Biochemist: How does a binder grip a site that has little greasy bulk, mostly small residues with charges around them? The target is a KTSC domain-containing protein from Alteribacter, and the binder is a 94-residue minibinder.

Target: MEMEFVQINDQQVKSLAYDDMNQQLHVRYQNGEYLVYYGVKKADYVALQGTADTAGFIDSKIALDYRSERMN

Starting design: SMLKKFIKKLARFIEAVKEEEDSRHAYETAKFLFKMLIEEVEEALEEGELDEEEYEVLSEAFEYIVKKASDDKEEMLDVLERQLERLEEFAERR

The predicted pose of the binder on its target:
Amino acid sequence: MEMEFVQINDQQVKSLAYDDMNQQLHVRYQNGEYLVYYGVKKADYVALQGTADTAGFIDSKIALDYRSERMN
Amino acid sequence: SMLKKFIKKLARFIEAVKEEEDSRHAYETAKFLFKMLIEEVEEALEEGELDEEEYEVLSEAFEYIVKKASDDKEEMLDVLERQLERLEEFAERR
């Protein structure tokens, strides 16, 4: 695994990891859910890292642009 | 400082745009991001993390990006980089 989870200060999102090689955004939620978003462009990940509302960016932009799979 | 954190967010996004092959997608992402950052700057002022002068320069720069960014990559980068330069010059004078 060539990615590392970064801890997020957010009420809903616990941590993020971005797999640049496969363009996959890994999202671990505080409630224990773990989702992978597919085909996520690097610019979207950088933009996501730049916002204080991580869950809001995911729900309003990432989830609308990219398909996902719940891993657990 | 909070001012420097906002400047860093813009700088990091510029580098990502340079690498992005889909300029229309980068443009749509930029508008979404900077609309959110405008709200964060307002909140930072309300919480005392920015002073009025910092608020005004950041808000003006980010609003300009939202208004003037285009889906042409070269034009978009010109808009973003000009605002970064403005913010960096402001930060140096303080």

Structural biologist: All structures and binding effects here come from prediction, not experiment. The binder starts with two helices and a loop against the target, covering A47, G50 and F57 and reaching the charged K41, D44 and K61. Residues numbered 41 to 66 here are the target's, and the rest are the binder's. Each mutant is compared with the template, the best design so far.

Biochemist: What comes of K to M at position 9, D to H at 22, L to D at 33 and E to Y at 40?

Structural biologist: Predicted binding is sharply reduced, and no reliable complex emerges. In the template, L33 rests on target A47 and E40 hydrogen-bonds to T51 and the A52 backbone. Burying aspartate at 33 could be costly, but the four mutations cannot be separated.

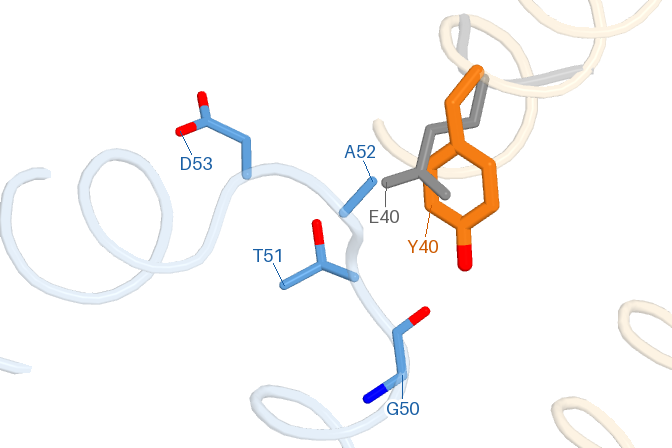
E to Y at position 40, overlaid on the template's pose near G50 to D53, with the old side chain gray, the new orange and target residues blue. These views use one predicted model apiece and draw its polar contacts as dashes; the text counts only contacts that most of the models share.

Biochemist: And L to V at position 33 with E to D at 40?

Structural biologist: That mutant is predicted to bind far more weakly, with no dependable placement. Both side chains keep their character but shorten, so either might fall short of its partners.

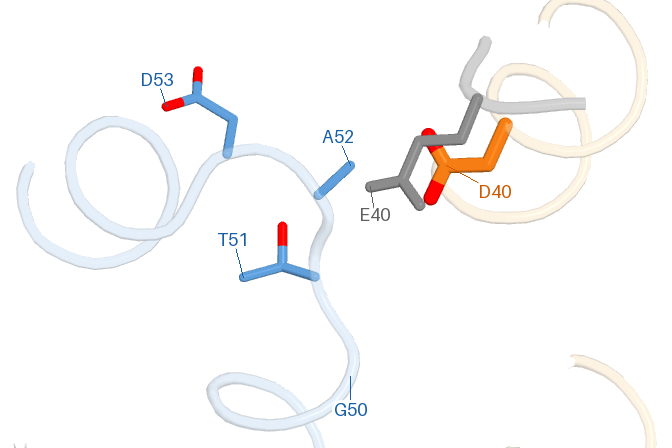
E to D at position 40, beside target G50 to D53.

Biochemist: How about F to L at position 13, E to A at 20, H to R at 25 and L to V at 33?

Structural biologist: It is far inferior by the score, and its position is uncertain. F13 and L33 both cover target A47, and both shrink. Alanine also cannot replace the salt bridge from E20 to K41.

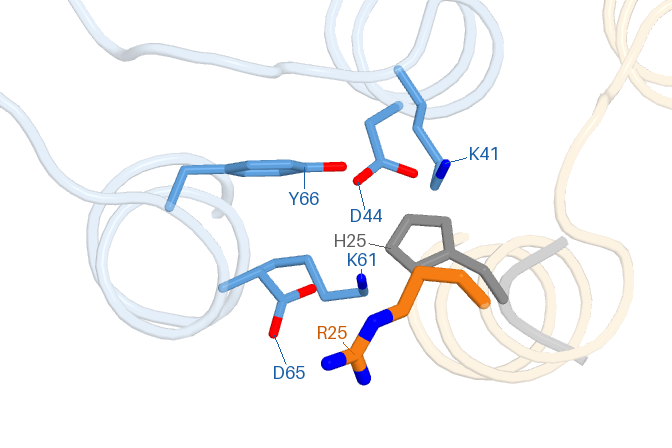
H to R at position 25, overlaid on the template's pose near target K41, D44 and Y66.

Biochemist: What about K to R at position 9 and E to Q at 40?

Structural biologist: The pair is predicted to diminish binding greatly. R9 still touches target G50 but lacks lysine's hydrogen bond to its backbone. Q40 keeps the hydrogen bonds to T51 and A52, but loses its charge and its packing on T51. These small contact changes hardly explain the drop.

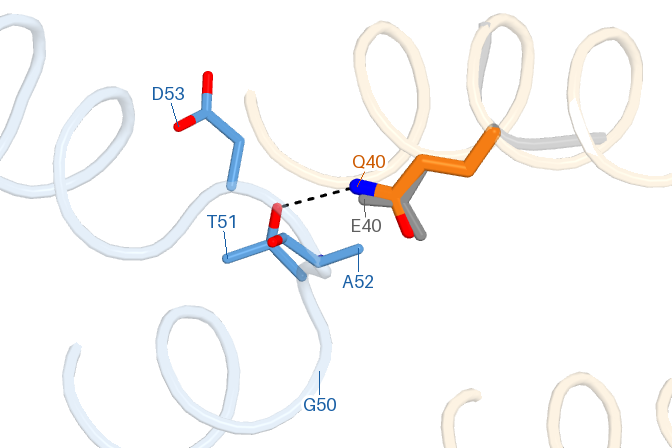
E to Q at position 40, beside target T51 and A52.

Biochemist: Suppose we take T to Q at position 29 and M to T at 36?

Structural biologist: Predicted binding falls steeply, leaving no trustworthy arrangement. T29 hydrogen-bonds to target D44 and K61, while M36 lies against D53 and F57. Glutamine may be too long for the first job, or threonine too short for the second.

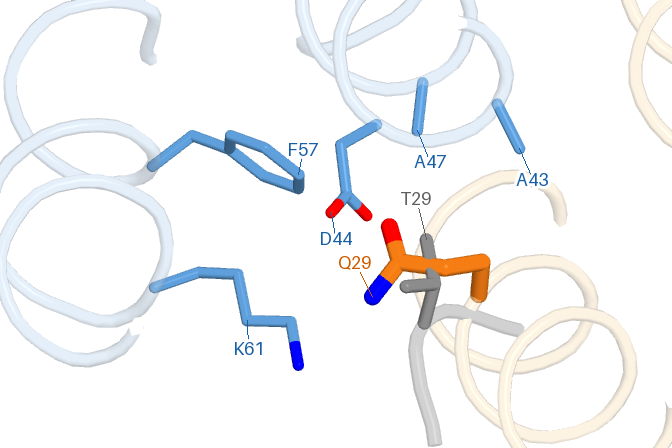
T to Q at position 29, near target D44 and K61.

Biochemist: And E to D at position 20, F to A at 32, L to E at 37 and E to R at 40?

Structural biologist: By the score it is much inferior, and the docking is unresolved. Alanine removes the ring lying on target F57, S60 and K61, and arginine reverses the charge beside T51. Any of the four mutations could contribute.

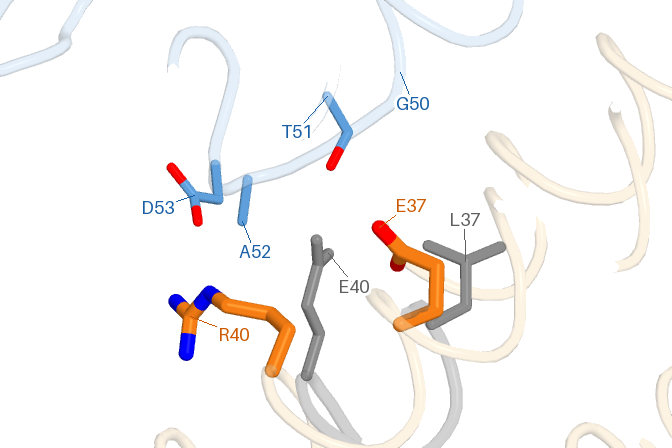
E to R at position 40 and L to E at 37, near target G50 to D53.

Biochemist: What follows from K to A at position 9 and H to N at 25?

Structural biologist: This mutant is predicted to bind more tightly and becomes the template. A9 still sits on target G50, without the backbone hydrogen bond. N25 keeps histidine's contact with K41 and hydrogen bond to D44, but drops the one to Y66. The salt bridge to K41 passes from E20 to D22. Compact side chains may fit more easily here, though neither mutation can take sole credit.

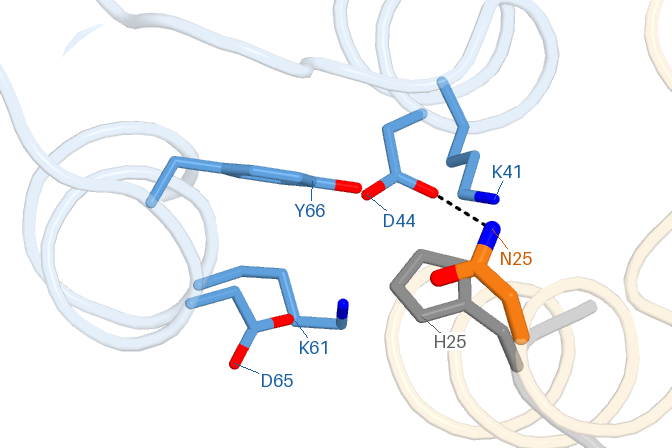
H to N at position 25, among target K41, D44 and Y66.

Biochemist: How about E to M at position 20, N to S at 25, M to I at 36 and L to I at 37?

Structural biologist: Predicted binding is greatly reduced, and the binder shifts. M20 leaves target K41, S25 loses the hydrogen bond to D44, and I36 only grazes F57. I37 gains contact with T51, but F13 comes off A47, suggesting that the original fit is disrupted.

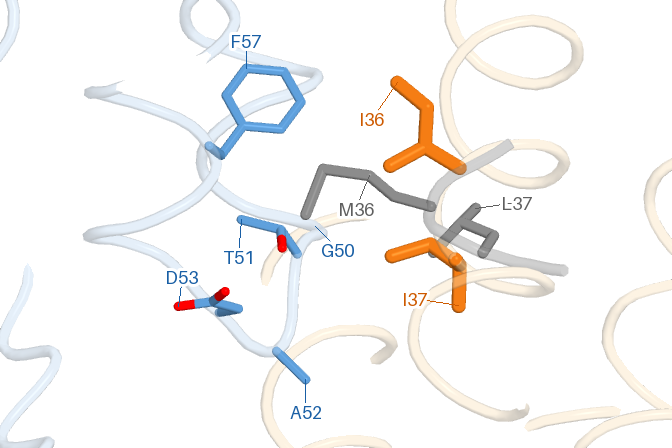
M to I at position 36 and L to I at 37, near target T51, D53 and F57.

Biochemist: And E to R at position 28, F to T at 32, L to M at 37 and E to D at 40?

Structural biologist: Together they are predicted to boost binding, and all four pass into the template. E28 only brushed target K61, whereas R28 lies against it and forms a salt bridge with D65, which may offset the neighboring positive charge. T32 keeps only F57 of phenylalanine's partners, M37 skims G50, and D40 preserves glutamate's hydrogen bonds. N25 gains a hydrogen bond to K61, L33 reaches G50 and M36 reaches G56, though D22 loses its salt bridge. Since aspartate works at 40 here, valine at 33 is the likelier culprit in their earlier pairing.

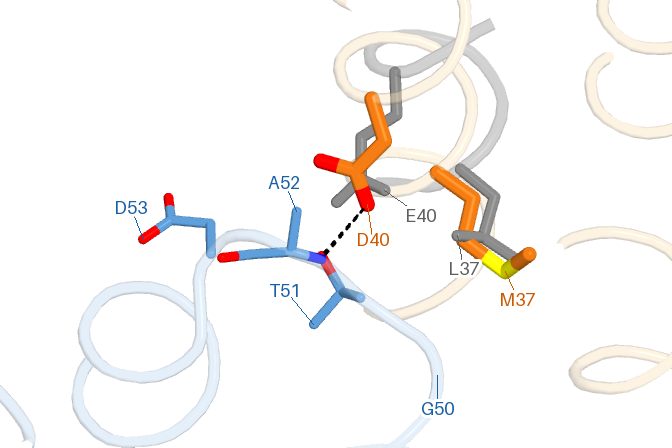
E to D at position 40 and L to M at 37, beside target G50 to D53.

Biochemist: What about N to E at position 25, T to Y at 29, M to N at 36 and M to L at 37?

Structural biologist: Much weaker binding is predicted, with no settled complex. N25 and T29 both hydrogen-bond to target D44 and K61. Glutamate could repel D44, and tyrosine could crowd it.

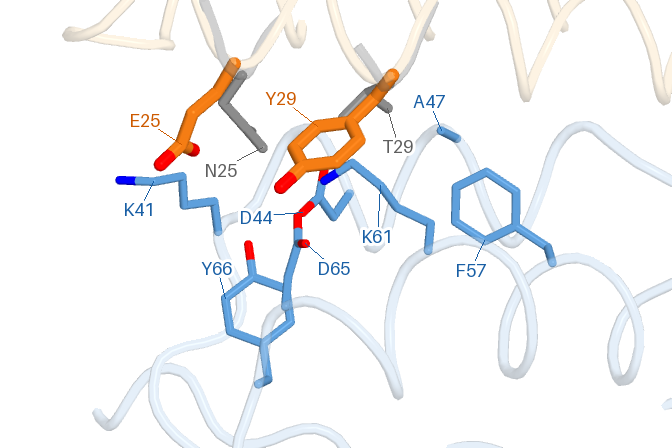
T to Y at position 29 and N to E at 25, overlaid on the template's pose near target D44 and K61.

Biochemist: And N to Y at position 25, T to I at 32, L to V at 33 and M to E at 36?

Structural biologist: That combination is far inferior by the score and cannot be placed reliably. Glutamate would put a negative charge where M36 meets target D53 and F57, and valine again shortens the cover over A47.

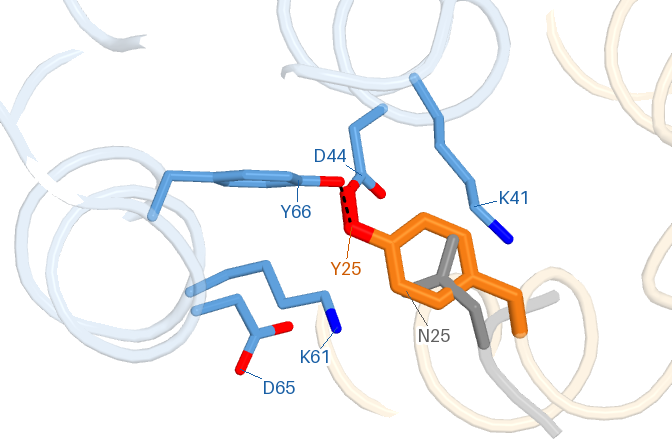
N to Y at position 25, near target K41, D44 and K61.

Biochemist: How does E to D at position 20 fare with N to S at 25, M to L at 37 and S to T at 70?

Structural biologist: It is predicted to bind much more weakly. D20 loses the salt bridge that E20 makes to target K41 in this template, and S25 loses both hydrogen bonds, plausibly for lack of reach. L37 picks up T51, but A9 and L33 leave G50. Position 70 has no stable contact either way.

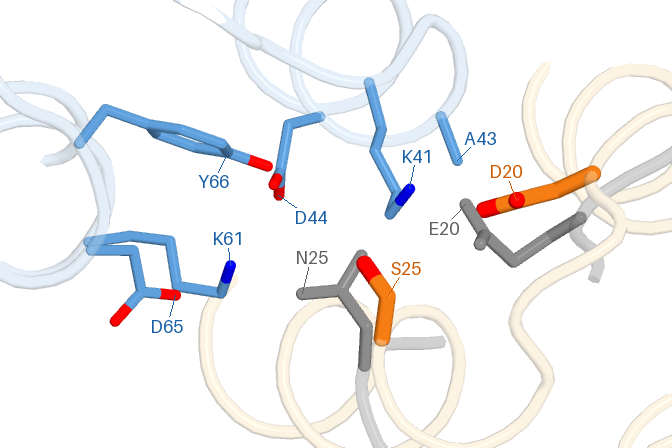
N to S at position 25 and E to D at 20, near target K41, D44 and K61.

Biochemist: What of R to T at position 12, N to S at 25, L to I at 33 and M to F at 36?

Structural biologist: Predicted binding drops heavily, and the placement is doubtful. R12 scarcely meets target V46, so suspicion falls on the others. A branched isoleucine or rigid ring may fit poorly where L33 and M36 follow the surface from A47 to F57.

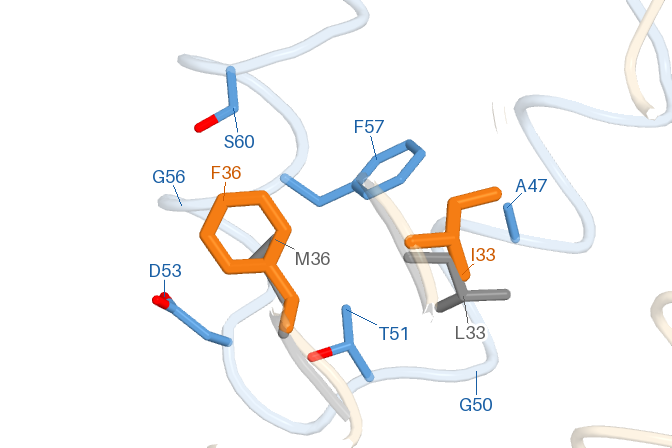
M to F at position 36 and L to I at 33, overlaid on the template's pose near target A47, G50 and F57.

Biochemist: And T to S at position 32 with D to N at 40?

Structural biologist: These are predicted to diminish binding markedly. S32 trades target F57 for K61. N40 holds the A52 backbone but loses the hydrogen bond to T51, and N25 loses its bond to K61. As with glutamine, an amide may be a poor substitute for the acid at 40, although the lost methyl at 32 could also matter.

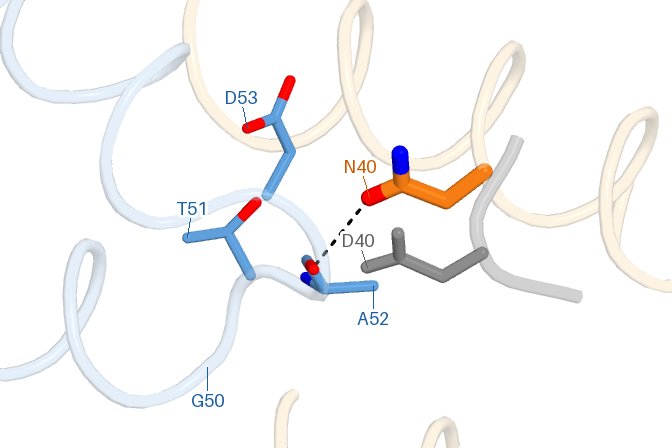
D to N at position 40, beside target T51 and A52.

Biochemist: What about A to T at position 16 and D to M at 22?

Structural biologist: The mutant is much inferior by the score, with no convincing complex. A16 nestles against target A43 and V46, perhaps leaving no room for branching, and methionine removes an acid next to K41.

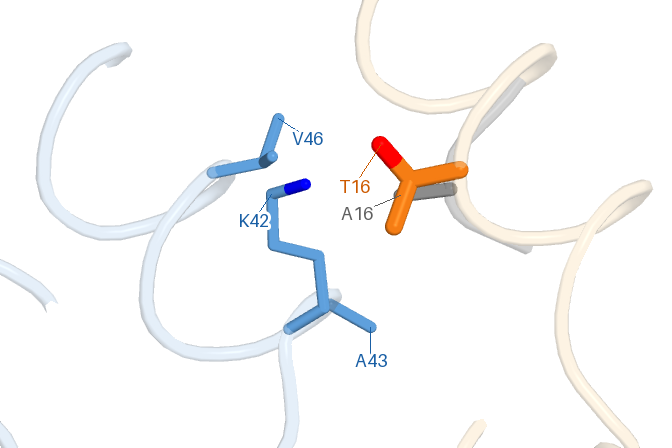
A to T at position 16, near target A43 and V46.

Biochemist: And M to Y at position 36 with D to Y at 40?

Structural biologist: Predicted binding is severely reduced, and the orientation is uncertain. Two large rings may not fit where M36 and D40 closely flank target T51.

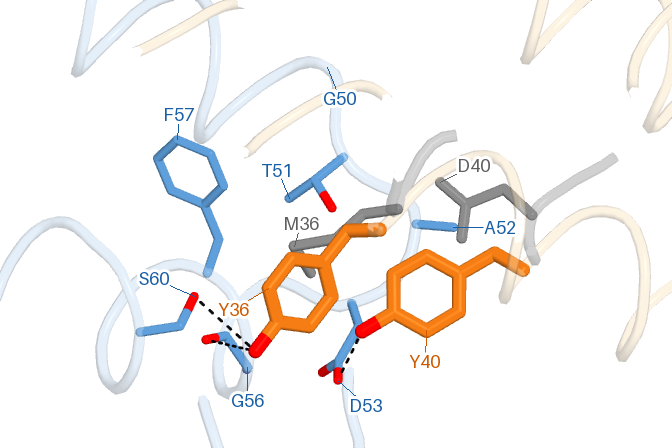
M to Y at position 36 and D to Y at 40, near target T51, A52 and F57.

Biochemist: How about A to S at position 16 and D to Y at 22?

Structural biologist: Far weaker binding is predicted. S16 keeps alanine's contacts with target A43 and V46, but Y22 makes no lasting contact. E20 moves toward K42, and N25 leaves K41 while bonding to Y66. Losing the grip around K41 may be responsible, or a hydroxyl may suit the nonpolar patch poorly.

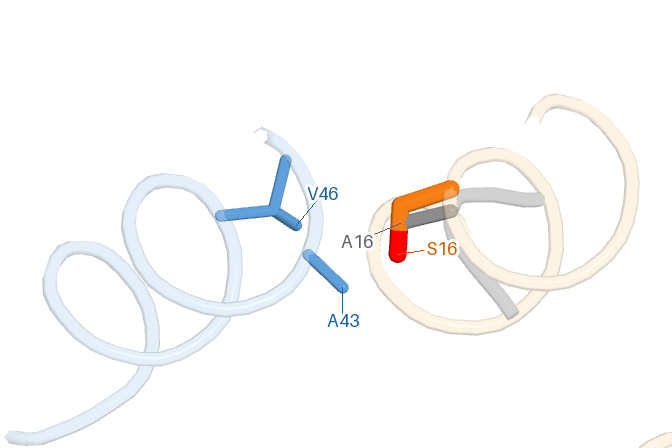
A to S at position 16, against target A43 and V46.

Biochemist: And A to I at position 16 with L to F at 33?

Structural biologist: By the score this is far inferior, without a credible docking. Both mutations add bulk where the template already touches the target, at A43 and V46 and at A47 and G50, so crowding is plausible.

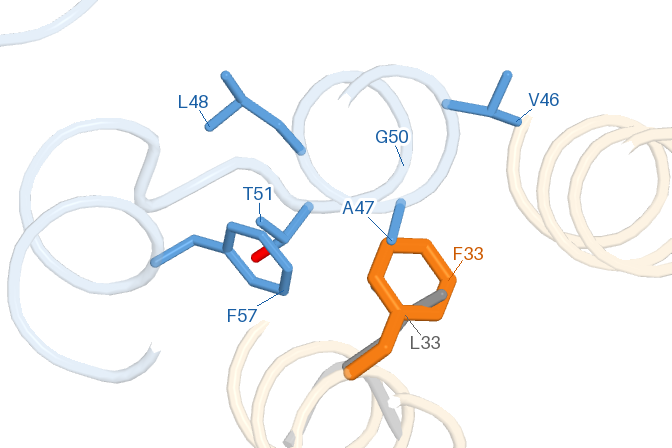
L to F at position 33, overlaid on the template's pose near target A47 and G50.

Biochemist: What comes of R to A at position 12 and E to R at 20?

Structural biologist: Predicted binding is greatly reduced, and no clear complex emerges. Position 12 has little contact to lose, while arginine at 20 would replace a salt bridge to target K41 with likely repulsion.

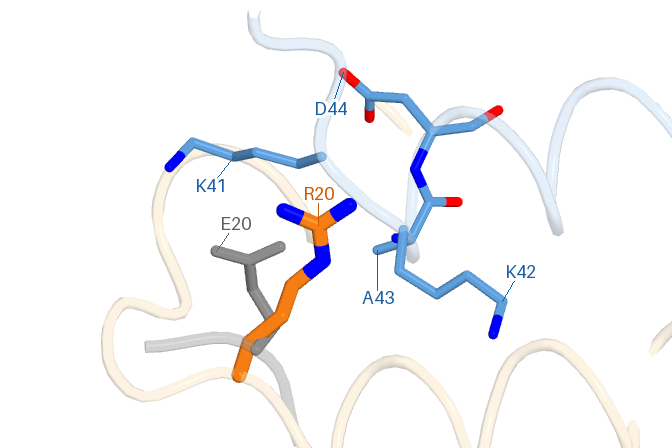
E to R at position 20, overlaid on the template's pose near target K41 and A43.

Biochemist: Which design is best overall, and what does this target want?

Structural biologist: The best carries A9, N25, R28, T32, M37 and D40. It is predicted to bind far more tightly than the start, with a confidently modelled interface.

Final design: SMLKKFIKALARFIEAVKEEEDSRNAYRTAKTLFKMMIEDVEEALEEGELDEEEYEVLSEAFEYIVKKASDDKEEMLDVLERQLERLEEFAERR

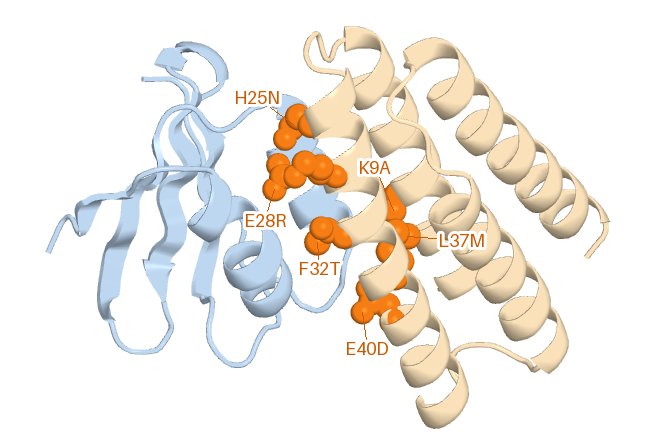
The final complex, with the target pale blue, the binder pale orange and side chains that differ from the start as orange spheres.

Structural biologist: The predictions favor close nonpolar cover of the target's small residues: A9 on G50, A16 on A43 and V46, F13 and L33 over A47, and flexible M36 beside T32 on F57. Around that, they favor acids at 20 and 22 near K41, compact hydrogen-bonding N25 and T29 at D44 and K61, R28 reaching D65, and an acid at 40 for T51 and the A52 backbone. They disfavor mutants that enlarge 16 or 29, replace L33 or M36, shorten 25 to serine, or remove those acids. Because the mutations always come in groups, each single-position preference remains an inference.